Engineer: The target is ureidoglycolate hydrolase, possibly just one domain of it, and the binder is a 93-residue minibinder.
Target sequence: MKIQPLNQRNFSEFGEILTMDTIENVKAENEFDWHDTAGMIKLAPFCCTGILSCRSRERRVEKMERHHGSSEVIVALDADMVLVASPHDDELADHSRIRAFLIKQGQAVVMKPDTWHWIPFPVNQYDAHALVLFKDGTGANDLHFRELTVPVVL
Starting binder sequence: HDDDDEEDALLAELIDAIRQFRNGQSRYRRGEMSGAAGDLAFPLIFIQTQLFRQLEEVDDDDDLSEDEKRRARANLRAIIRFYLRFLQRALNQ

Predicted starting complex, target first:
């Protein structure tokens, strides 16, 4: 499976890319520009955040997960990483809608609720770290898994 | 009241970080610094802005009890504080 660059056209079914280029409502001032980000991330009253250590490992996906009640913010803190995902309405009967995206160091995305995903893979031969943010309680109460009939290999 | 003072201090830190970010963008566009600091800072500012917006939404949420509002705001302040550390590191690269 080829790793794709991250852009609005190829990621729109999965979520949003958090860049200055994706914000349309700009109000300019002498000393700053205001970028209206309303609606790009919808948070819950109780949020969970942490650092995900993505281990260097074989780039093989044997199952995917999703959560119905929460989006997920992923920030690539210190290295390039690969996110394997499928759209929220994919039944995972085959791999035709599964995609692999390059998230460069310093980029961030928000996955829509129900987006199938797995733990990102570091691009390099060492562990990579991501900040993640989602609704509190998702890990205990809202994880849904599906095993792939044939593993995805990058 | 003490919670309000902390929130005001955290907001002042975010405003200062936005100012530093804008200064860093100008230097980046002139080629005076690497892009690494500018790349990470925007997503962190974006997330911080949404966390502060959520503080206001919690306060206005009639479906939450006063205890739930207090706990939700305390949780959000802790996350804001945590993310500000990463933002400051990104701006100081």
């Amino acid at each position: 499976m080829k790793i794709q660059p991250l852009n609005q056209r190829n990621f729109s079914e999965f979520g949003e890319i958090l860049t200055m280029d994706t914000i349309e409502n700009v109000k300019a001032e002498n000393e700053f520009d205001w970028h209206d980000t309303a609606g790009m991330i919808k948070l819950a009253p109780f949020c969970c955040t942490g650092i995900l250590s993505c281990r260097s490992r074989e780039r093989r996906v044997e199952k995917m997960e999703r959560h119905h009640g929460s989006s997920e913010v992923i920030v690539a803190l210190d290295a390039d990483m690969v996110l394997v995902a499928s759209p929220h309405d994919d039944e995972l009967a085959d791999h035709s809608r599964i995609r692999a995206f390059l998230i460069k160091q310093g980029q961030a995305v928000v996955m829509k609720p129900d987006t199938w995903h797995w733990i990102p893979f570091p691009v390099n031969q060492y562990d990579a770290h991501a900040l993640v943010l989602f609704k509190d309680g998702t890990g205990a109460n809202d994880l849904h898994f599906r095993e792939l009939t044939v593993p995805v290999v990058l | 009241h003490d919670d309000d003072d902390e929130e005001d201090a955290l907001l002042a830190e975010l405003i200062d970080a936005i100012r530093q970010f804008r200064n860093g963008q100008s230097r980046y566009r002139r080629g005076e610094m690497s892009g690494a600091a500018g790349d990470l800072a925007f997503p962190l500012i974006f997330i911080q802005t949404q966390l502060f917006r959520q503080l206001e939404e919690v306060d206005d949420d009639d479906d939450l009890s006063e205890d739930e509002k207090r706990r939700a705001r305390a949780n959000l302040r802790a996350i804001i504080r945590f993310y500000l550390r990463f933002l400051q590191r990104a701006l100081n690269q």
Every structure and every binding outcome discussed here is computed, not measured. The starting design is the first reference. Round one makes a single substitution, L40W. What does it do?

Analyst: Predicted affinity falls a long way, so the starting design remains the reference. Leu40 sits on the binder's helix 2 and packs against the target's Gly106. Trp40 still packs there, and the binder's Pro43 even picks up the target's Leu18, so the contact list doesn't show the damage. Trp is much larger than Leu, and my inference is that this spot has little room for the extra bulk.

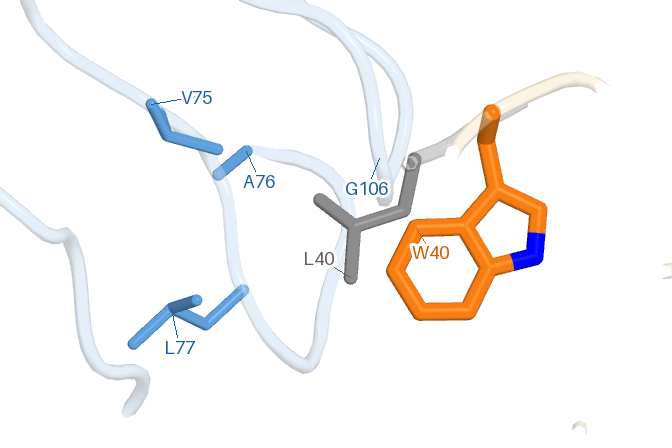
Close-up of L40W, with the old side chain in gray, the new one in orange and the target's Val75, Ala76, Leu77 and Gly106 in blue. In every panel, a dashed line is a polar contact in that particular model; only those that persist from model to model count as bonds in the text.

Engineer: Round two is R71I, on helix 3.

Analyst: This one is predicted to be strongly deleterious, and the reference stands. Arg71 lies against the target's Phe46, while Ile71 keeps no lasting contact with the target. Ile is shorter and uncharged, so it probably can't cover that ring as the long Arg does. Helix 2 changes too: the binder's own Phe46 loses the target's Ile23 and Ile41, and Gln50 gives up its side-chain hydrogen bond to the backbone of Thr37. Gln54 gains one to the backbone of Leu43, which evidently doesn't compensate.

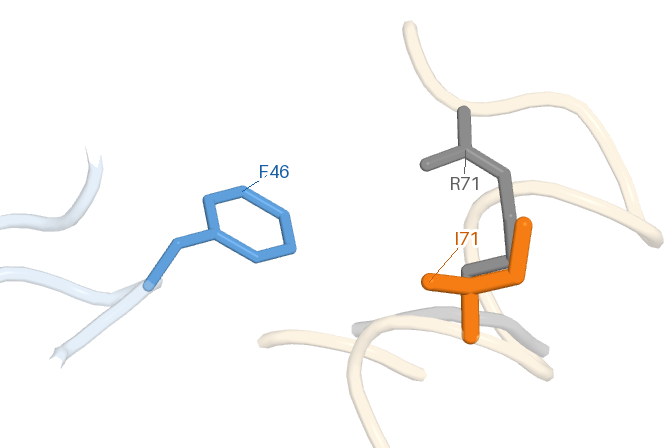
Close-up of R71I beside the target's Phe46.

Engineer: Round three combines F42A, Q50I and Y83F.

Analyst: The trio scores far below the reference in the predictions and is not kept. On helix 2, Phe42 covers the target's Leu18, Thr19, Met20 and Ile23; Ala42 only grazes Met20. Ile50 still packs on Ile41 but loses the hydrogen bond to Thr37. On helix 3, Tyr83 hydrogen-bonds to Thr49 and to the backbone of Val132. Phe83 has no hydroxyl, so both bonds go, though it still packs on Thr49 and Leu131 and adds Leu133. Lost polar contacts and lost coverage may both matter, but the round can't separate them.

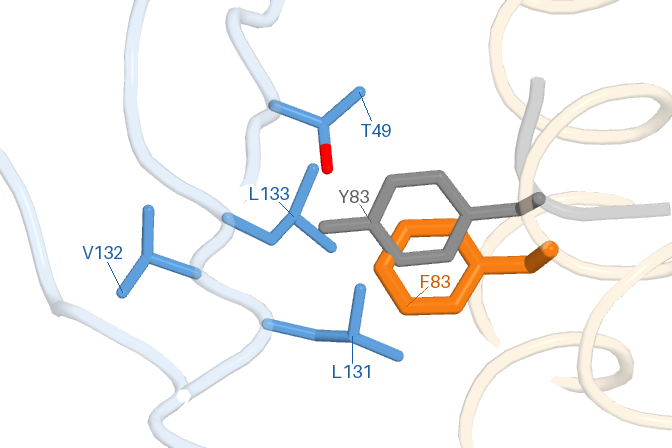
Close-up of Y83F, with the target's Thr49, Leu131, Val132 and Leu133.

Engineer: Round four takes Q54R, E68Q and A72K together.

Analyst: The modelled interaction gets much weaker, so the reference is unchanged. Gln54, on helix 2, packs on the target's Leu43 and Ala44. On helix 3, Ala72 packs on Pro45 and Phe46, and Glu68 just brushes Phe46. None of the three replacements holds a steady contact, and the whole binder is modelled in a different placement. Two of the changes put long, positively charged chains where small or neutral ones sat, which may be part of the trouble, but no single substitution can be blamed.

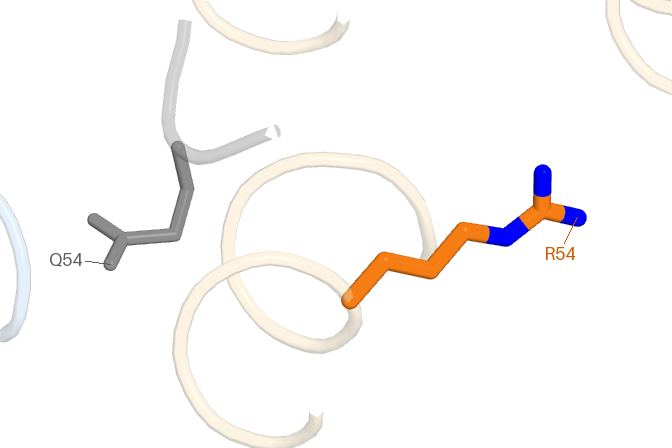
Close-up of Q54R, with the old binder laid onto the new pose and no target residue close enough to be drawn.

Engineer: Round five is G38R, F46I and Q50A, all on helix 2.

Analyst: Together they are predicted to be beneficial, by a clear margin, and all three carry forward into a new reference. Gly38 touches nothing steadily, whereas Arg38 packs on the target's Met20 and forms a salt bridge with Glu24. Ile46 keeps Leu18, Thr37 and Met40 but drops Ile23 and Ile41. Ala50 loses the hydrogen bond to Thr37 and keeps Ile41. The new pairing of opposite charges is a plausible source of the gain, though the three were never tested apart.

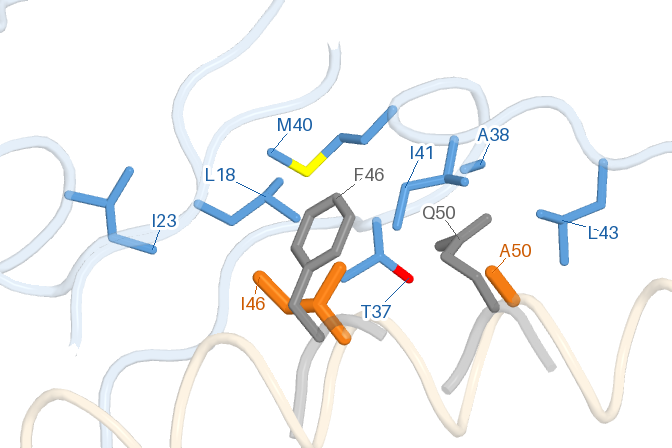
Close-up of F46I and Q50A, with the target's Leu18, Ile23, Thr37, Ala38, Met40, Ile41 and Leu43.

Engineer: On that new reference, round six tries D39N, Q54R and L76R.

Analyst: Predicted affinity drops heavily, and the reference holds. Asp39, on helix 2, packs on Gly106 with the like-charged Asp21 of the target nearby. Gln54 packs on Leu43 and Ala44 and hydrogen-bonds to the backbone of Ala44. Leu76, on helix 3, skims Pro45 and Cys47. With the substitutions in, the model gives no trustworthy placement of the binder, so there are no new contacts to interpret. Swapping Leu76 for a charged Arg beside Pro45 looks unfavorable on polarity, but that is only an inference.

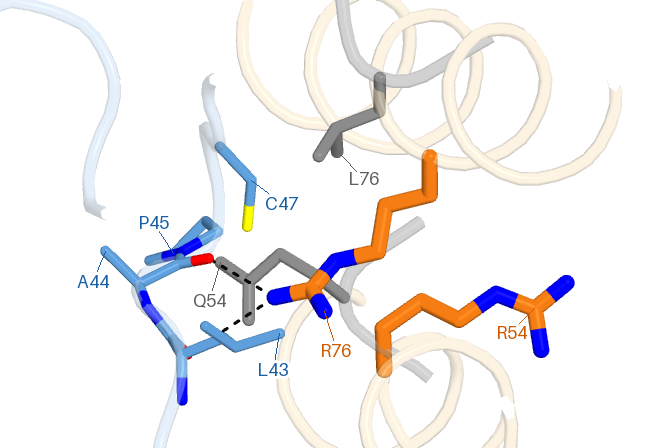
Close-up of Q54R and L76R, with the target's Leu43, Ala44, Pro45 and Cys47.

Engineer: Round seven brings L40R, Q54L and I79F.

Analyst: The set is predicted to be deleterious, and severely so; nothing is carried over. Arg40 still packs on Gly106. Leu54 keeps Leu43 and Ala44 and adds Pro45, but its nonpolar side chain can't replace Gln54's hydrogen bond to Ala44. On helix 3, Phe79 keeps Ile79's contacts with Cys47, Thr49 and Leu133 and adds Cys48. Elsewhere, Arg22 loses Phe32, Asp39 loses Gly106 and Phe86 loses Ile51. The local contacts look too well preserved to explain so large a fall.

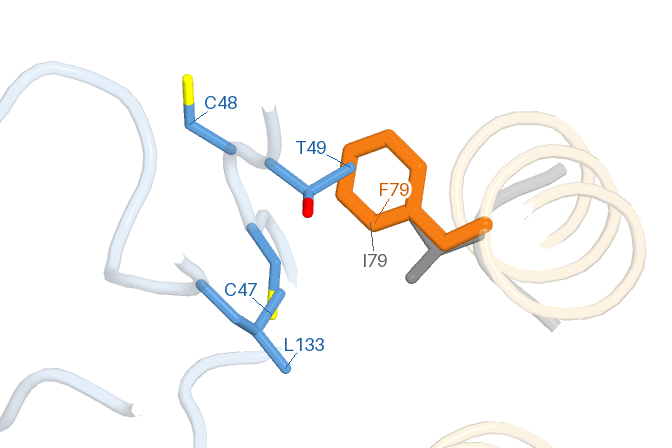
Close-up of I79F, with the target's Cys47, Cys48, Thr49 and Leu133.

Engineer: Round eight changes three places at once: R22Y, L51F and F86S.

Analyst: It lands far below the reference in predicted binding, so the reference stays. Arg22, on helix 1, packs on the target's Phe32; Tyr22 doesn't. On helix 2, Phe51 keeps Leu51's contact with Leu43 and adds Leu133. On helix 3, Phe86 fills a greasy patch of Ile51, Leu77 and Leu131, and Ser86 reaches none of it. Ser is small and polar, a likely poor substitute there, although the other two changes may contribute.

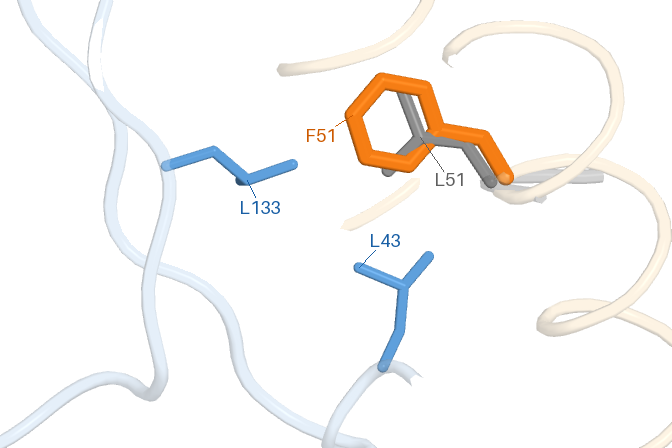
Close-up of L51F, with the target's Leu43 and Leu133.

Engineer: Round nine is F21A, A50L and L51V.

Analyst: A large loss of predicted affinity follows, and the substitutions are dropped. Phe21, on helix 1, packs on the target's Met20 and Phe32, but Ala21 is too small to hold either. On helix 2, Leu50 trades Ile41 for Leu43, and Val51 only skims Leu43 and Leu133. The binder also shifts, costing Arg22 its hold on Phe32, Asp39 its contact with Gly106 and Pro43 its contact with Ala108. With so much moving, the blame can't be divided.

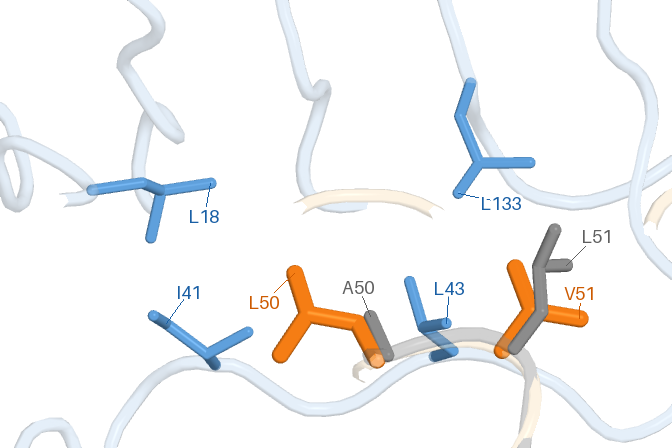
Close-up of A50L and L51V, with the old binder laid onto the new pose and the target's Leu18, Ile41, Leu43 and Leu133.

Engineer: Round ten pairs R29V on helix 1 with I45T and R53K on helix 2.

Analyst: The modelled interaction gets weaker, plainly though not drastically, and the reference is kept. Arg29 had only a glancing touch on Val26 and Lys27, which Val29 loses. Ile45 packs on the target's Trp34; Thr45 doesn't, perhaps because it is more polar. Lys53 retains just a trace of Arg53's packing on Ala38. A new backbone-to-backbone hydrogen bond between Leu40 and Gly106 doesn't rescue the set.

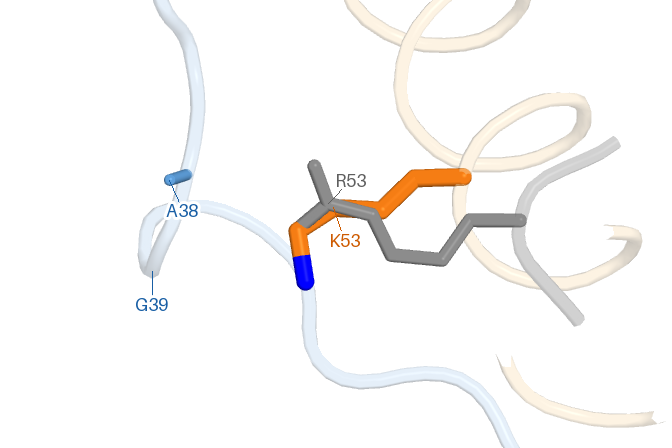
Close-up of R53K, with the target's Ala38 and Gly39.

Engineer: Round eleven: L40N, R53L and N75W.

Analyst: Predicted binding is much poorer, and the reference doesn't move. Leu40 packs on Gly106, Arg53 on Ala38, and Asn75, on helix 3, hydrogen-bonds through its side chain to the backbone of Cys47. The model can't place the altered binder reliably, so the fate of these contacts is unknown. Trp is far larger than Asn, so crowding at position 75 is possible, but unproven.

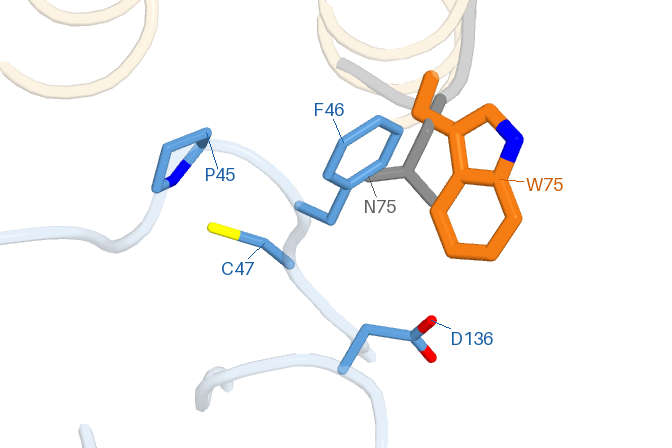
Close-up of N75W, with the target's Pro45, Phe46, Cys47 and Asp136.

Engineer: Round twelve is R22K, L64G and I79V.

Analyst: These changes are predicted to be highly deleterious as a group, leaving the reference as it was. Lys22 loses Phe32. Leu64, in the loop between helices 2 and 3, packs on Pro45; Gly64 has no side chain to do so. Val79 drops Cys47, Thr49 and Leu133 and only grazes Gly50, Ile51 and Leu131. The binder shifts as well, and Gln54 loses its hydrogen bond to Ala44. Lost nonpolar coverage is a reasonable reading, with the shares unknown.

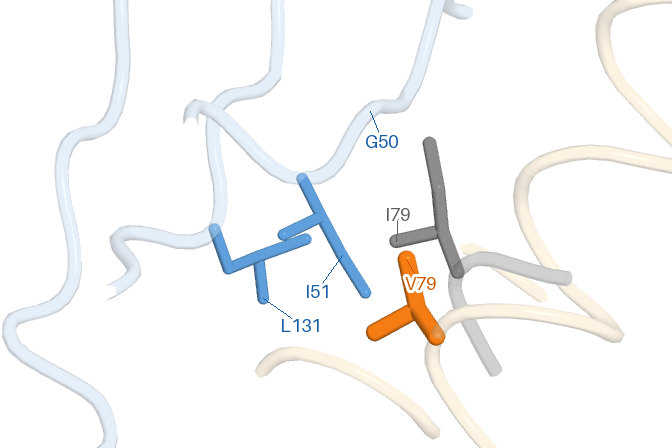
Close-up of I79V, with the old binder laid onto the new pose and the target's Gly50, Ile51 and Leu131.

Engineer: Round thirteen is P43A alone, on helix 2.

Analyst: Predicted affinity rises clearly, and P43A joins the reference. Pro43 packs on the target's Leu18 and Ala108, while Ala43 only brushes Leu18, Gly106 and Ala108. Around it, Ala36 gains Gln105, and Leu40 forms a backbone-to-backbone hydrogen bond with Gly106. The smaller side chain may let this stretch of helix settle better against the strand, and here the gain belongs to one substitution.

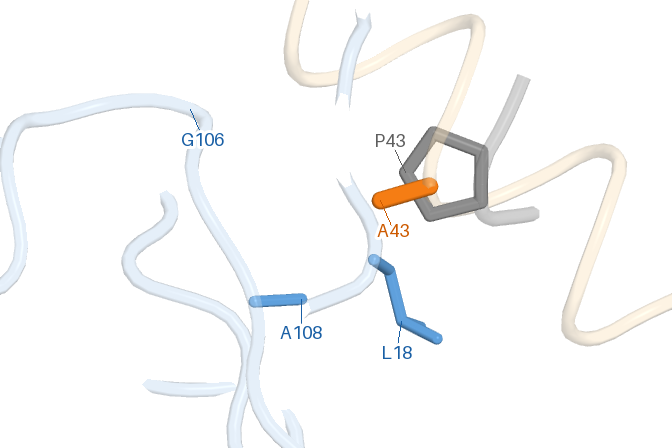
Close-up of P43A, with the target's Leu18, Gly106 and Ala108.

Engineer: From there, round fourteen makes F21Y, F42E and E66P.

Analyst: Taken together they are predicted to be neutral, so the reference is retained. Tyr21 still packs on Met20, and position 66, on helix 3, has no steady contact before or after. Glu42 gives up Leu18 and Ile23 but hydrogen-bonds to Thr19 and to the backbone of Met20. Ile46 adds Thr19 and Met20. The new polar contacts plausibly offset the lost greasy ones.

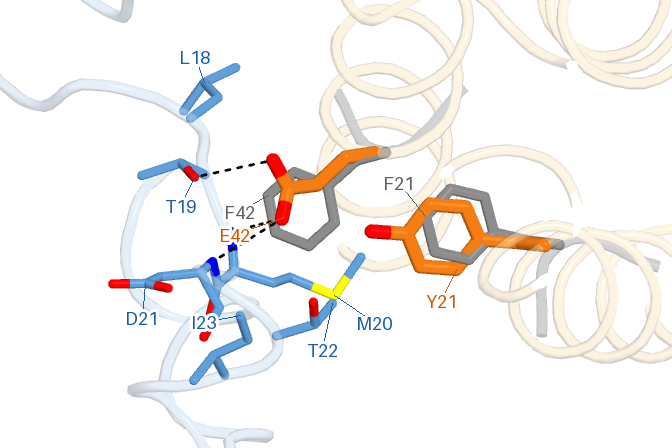
Close-up of F42E and F21Y, with the target's Leu18, Thr19, Met20, Asp21, Thr22 and Ile23.

Engineer: Round fifteen: R29N, L40G and N75T.

Analyst: The combination scores below the reference in the predictions, by a plain margin, and is set aside. Position 29 has no steady contact either way. Gly40 keeps the backbone hydrogen bond to Gly106 but, lacking a side chain, loses the packing. Thr75 barely meets Cys47 and loses Asn75's hydrogen bond. Either loss could matter, and the round doesn't say which dominates.

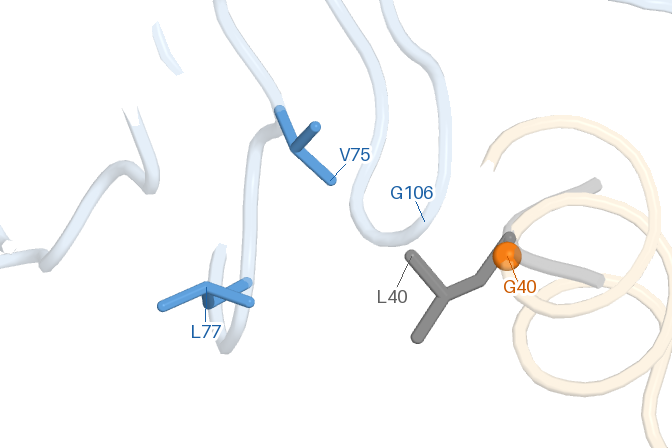
Close-up of L40G, with the target's Val75, Leu77 and Gly106.

Engineer: Round sixteen is I47L by itself, on helix 2.

Analyst: Predicted affinity is essentially level, and Ile47 stays in the reference. Leu47 keeps Val73 and exchanges Leu18 for Ile41, as might be expected from two nonpolar side chains of equal size. Helix 3 loses some contacts with Leu131, and Tyr83 its hydrogen bond to the backbone of Val132, yet the prediction hardly moves. The contacts don't explain why.

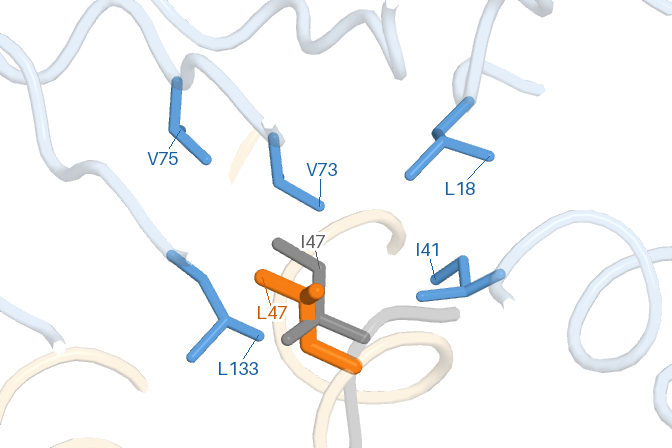
Close-up of I47L, with the target's Leu18, Ile41, Val73, Val75 and Leu133.

Engineer: Round seventeen combines L40E, F42N and F82E.

Analyst: The modelled interaction is neither stronger nor weaker to any meaningful degree, and the reference remains. Glu40 keeps both the packing and the backbone hydrogen bond at Gly106. Asn42 hydrogen-bonds to Thr19 and to the backbone of Met20, which may make up for lost packing. On helix 3, Glu82 just touches Thr49, losing Phe82's grip on Ile51 and Leu131. That this costs so little is not explained by the contacts.

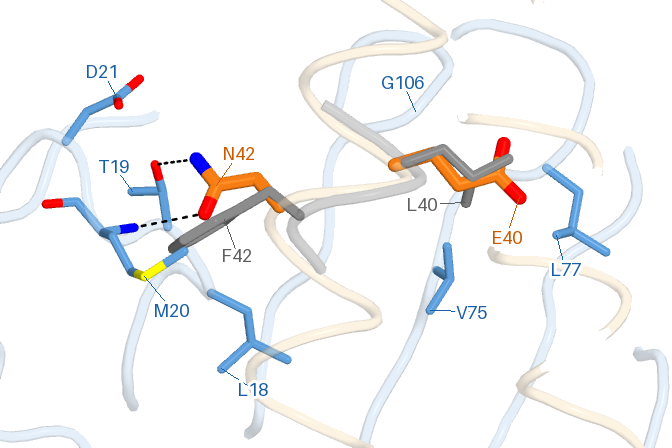
Close-up of F42N and L40E, with the target's Leu18, Thr19, Met20, Asp21, Val75, Leu77 and Gly106.

Engineer: Which design comes out on top overall?

Analyst: The reference from round thirteen: the starting design plus G38R, F46I, Q50A and P43A. Its predicted affinity is far above the start's. One caution is that Arg38's salt bridge isn't among the steady contacts of the final model, so its part in the gain is uncertain.
Final binder sequence: HDDDDEEDALLAELIDAIRQFRNGQSRYRRGEMSGAARDLAFALIIIQTALFRQLEEVDDDDDLSEDEKRRARANLRAIIRFYLRFLQRALNQ

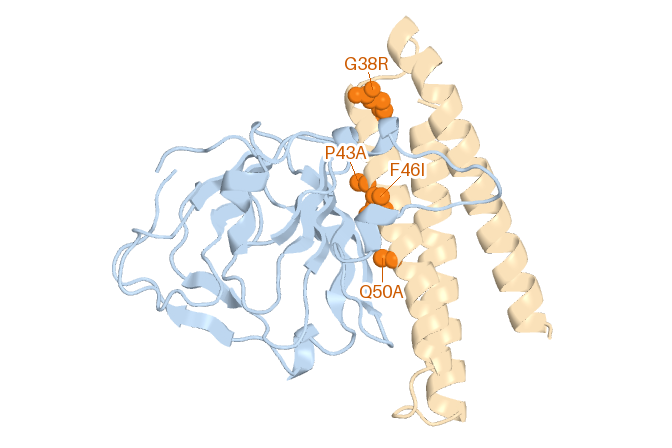
The whole final complex, with the target in pale blue, the binder in pale orange and the side chains that differ from the start as orange spheres.

Engineer: So what does this target want from a binder?

Analyst: The predictions favor a nonpolar helix 3 face with a few well-placed polar groups. Ile79 and Phe86 cover Cys47, Thr49, Ile51, Leu77, Leu131 and Leu133, and every set that altered either one lost. Tyr83 adds hydrogen bonds, and Asn75 holds the backbone of Cys47; changes at both appear only in losing sets. Phe82 looks more replaceable, since Glu82 sat in a neutral set. Arg71 is the firmest case on this helix: changed alone to Ile, it costs a great deal.

On helix 2, the clearest lesson is a small residue at 43, where Ala beats Pro on its own. Position 40 should avoid Trp, which fails alone; Arg, Asn and Gly sit in losing sets, while Glu is tolerated in a neutral one. Position 42 suits Phe, or Glu or Asn that can hydrogen-bond near Thr19 and Met20; Ala there belongs to a losing set. Ile or Leu serves at 47. Keeping Gln54 and Leu51 is prudent, since every set that changed them lost, including both with Arg54.

Around the edges, Leu64 on Pro45 and an aromatic residue at 21 on Met20 seem worth keeping. Most of these lessons come from grouped substitutions, so only those for 40, 43, 47 and 71 rest on single changes, and all of them remain predictions.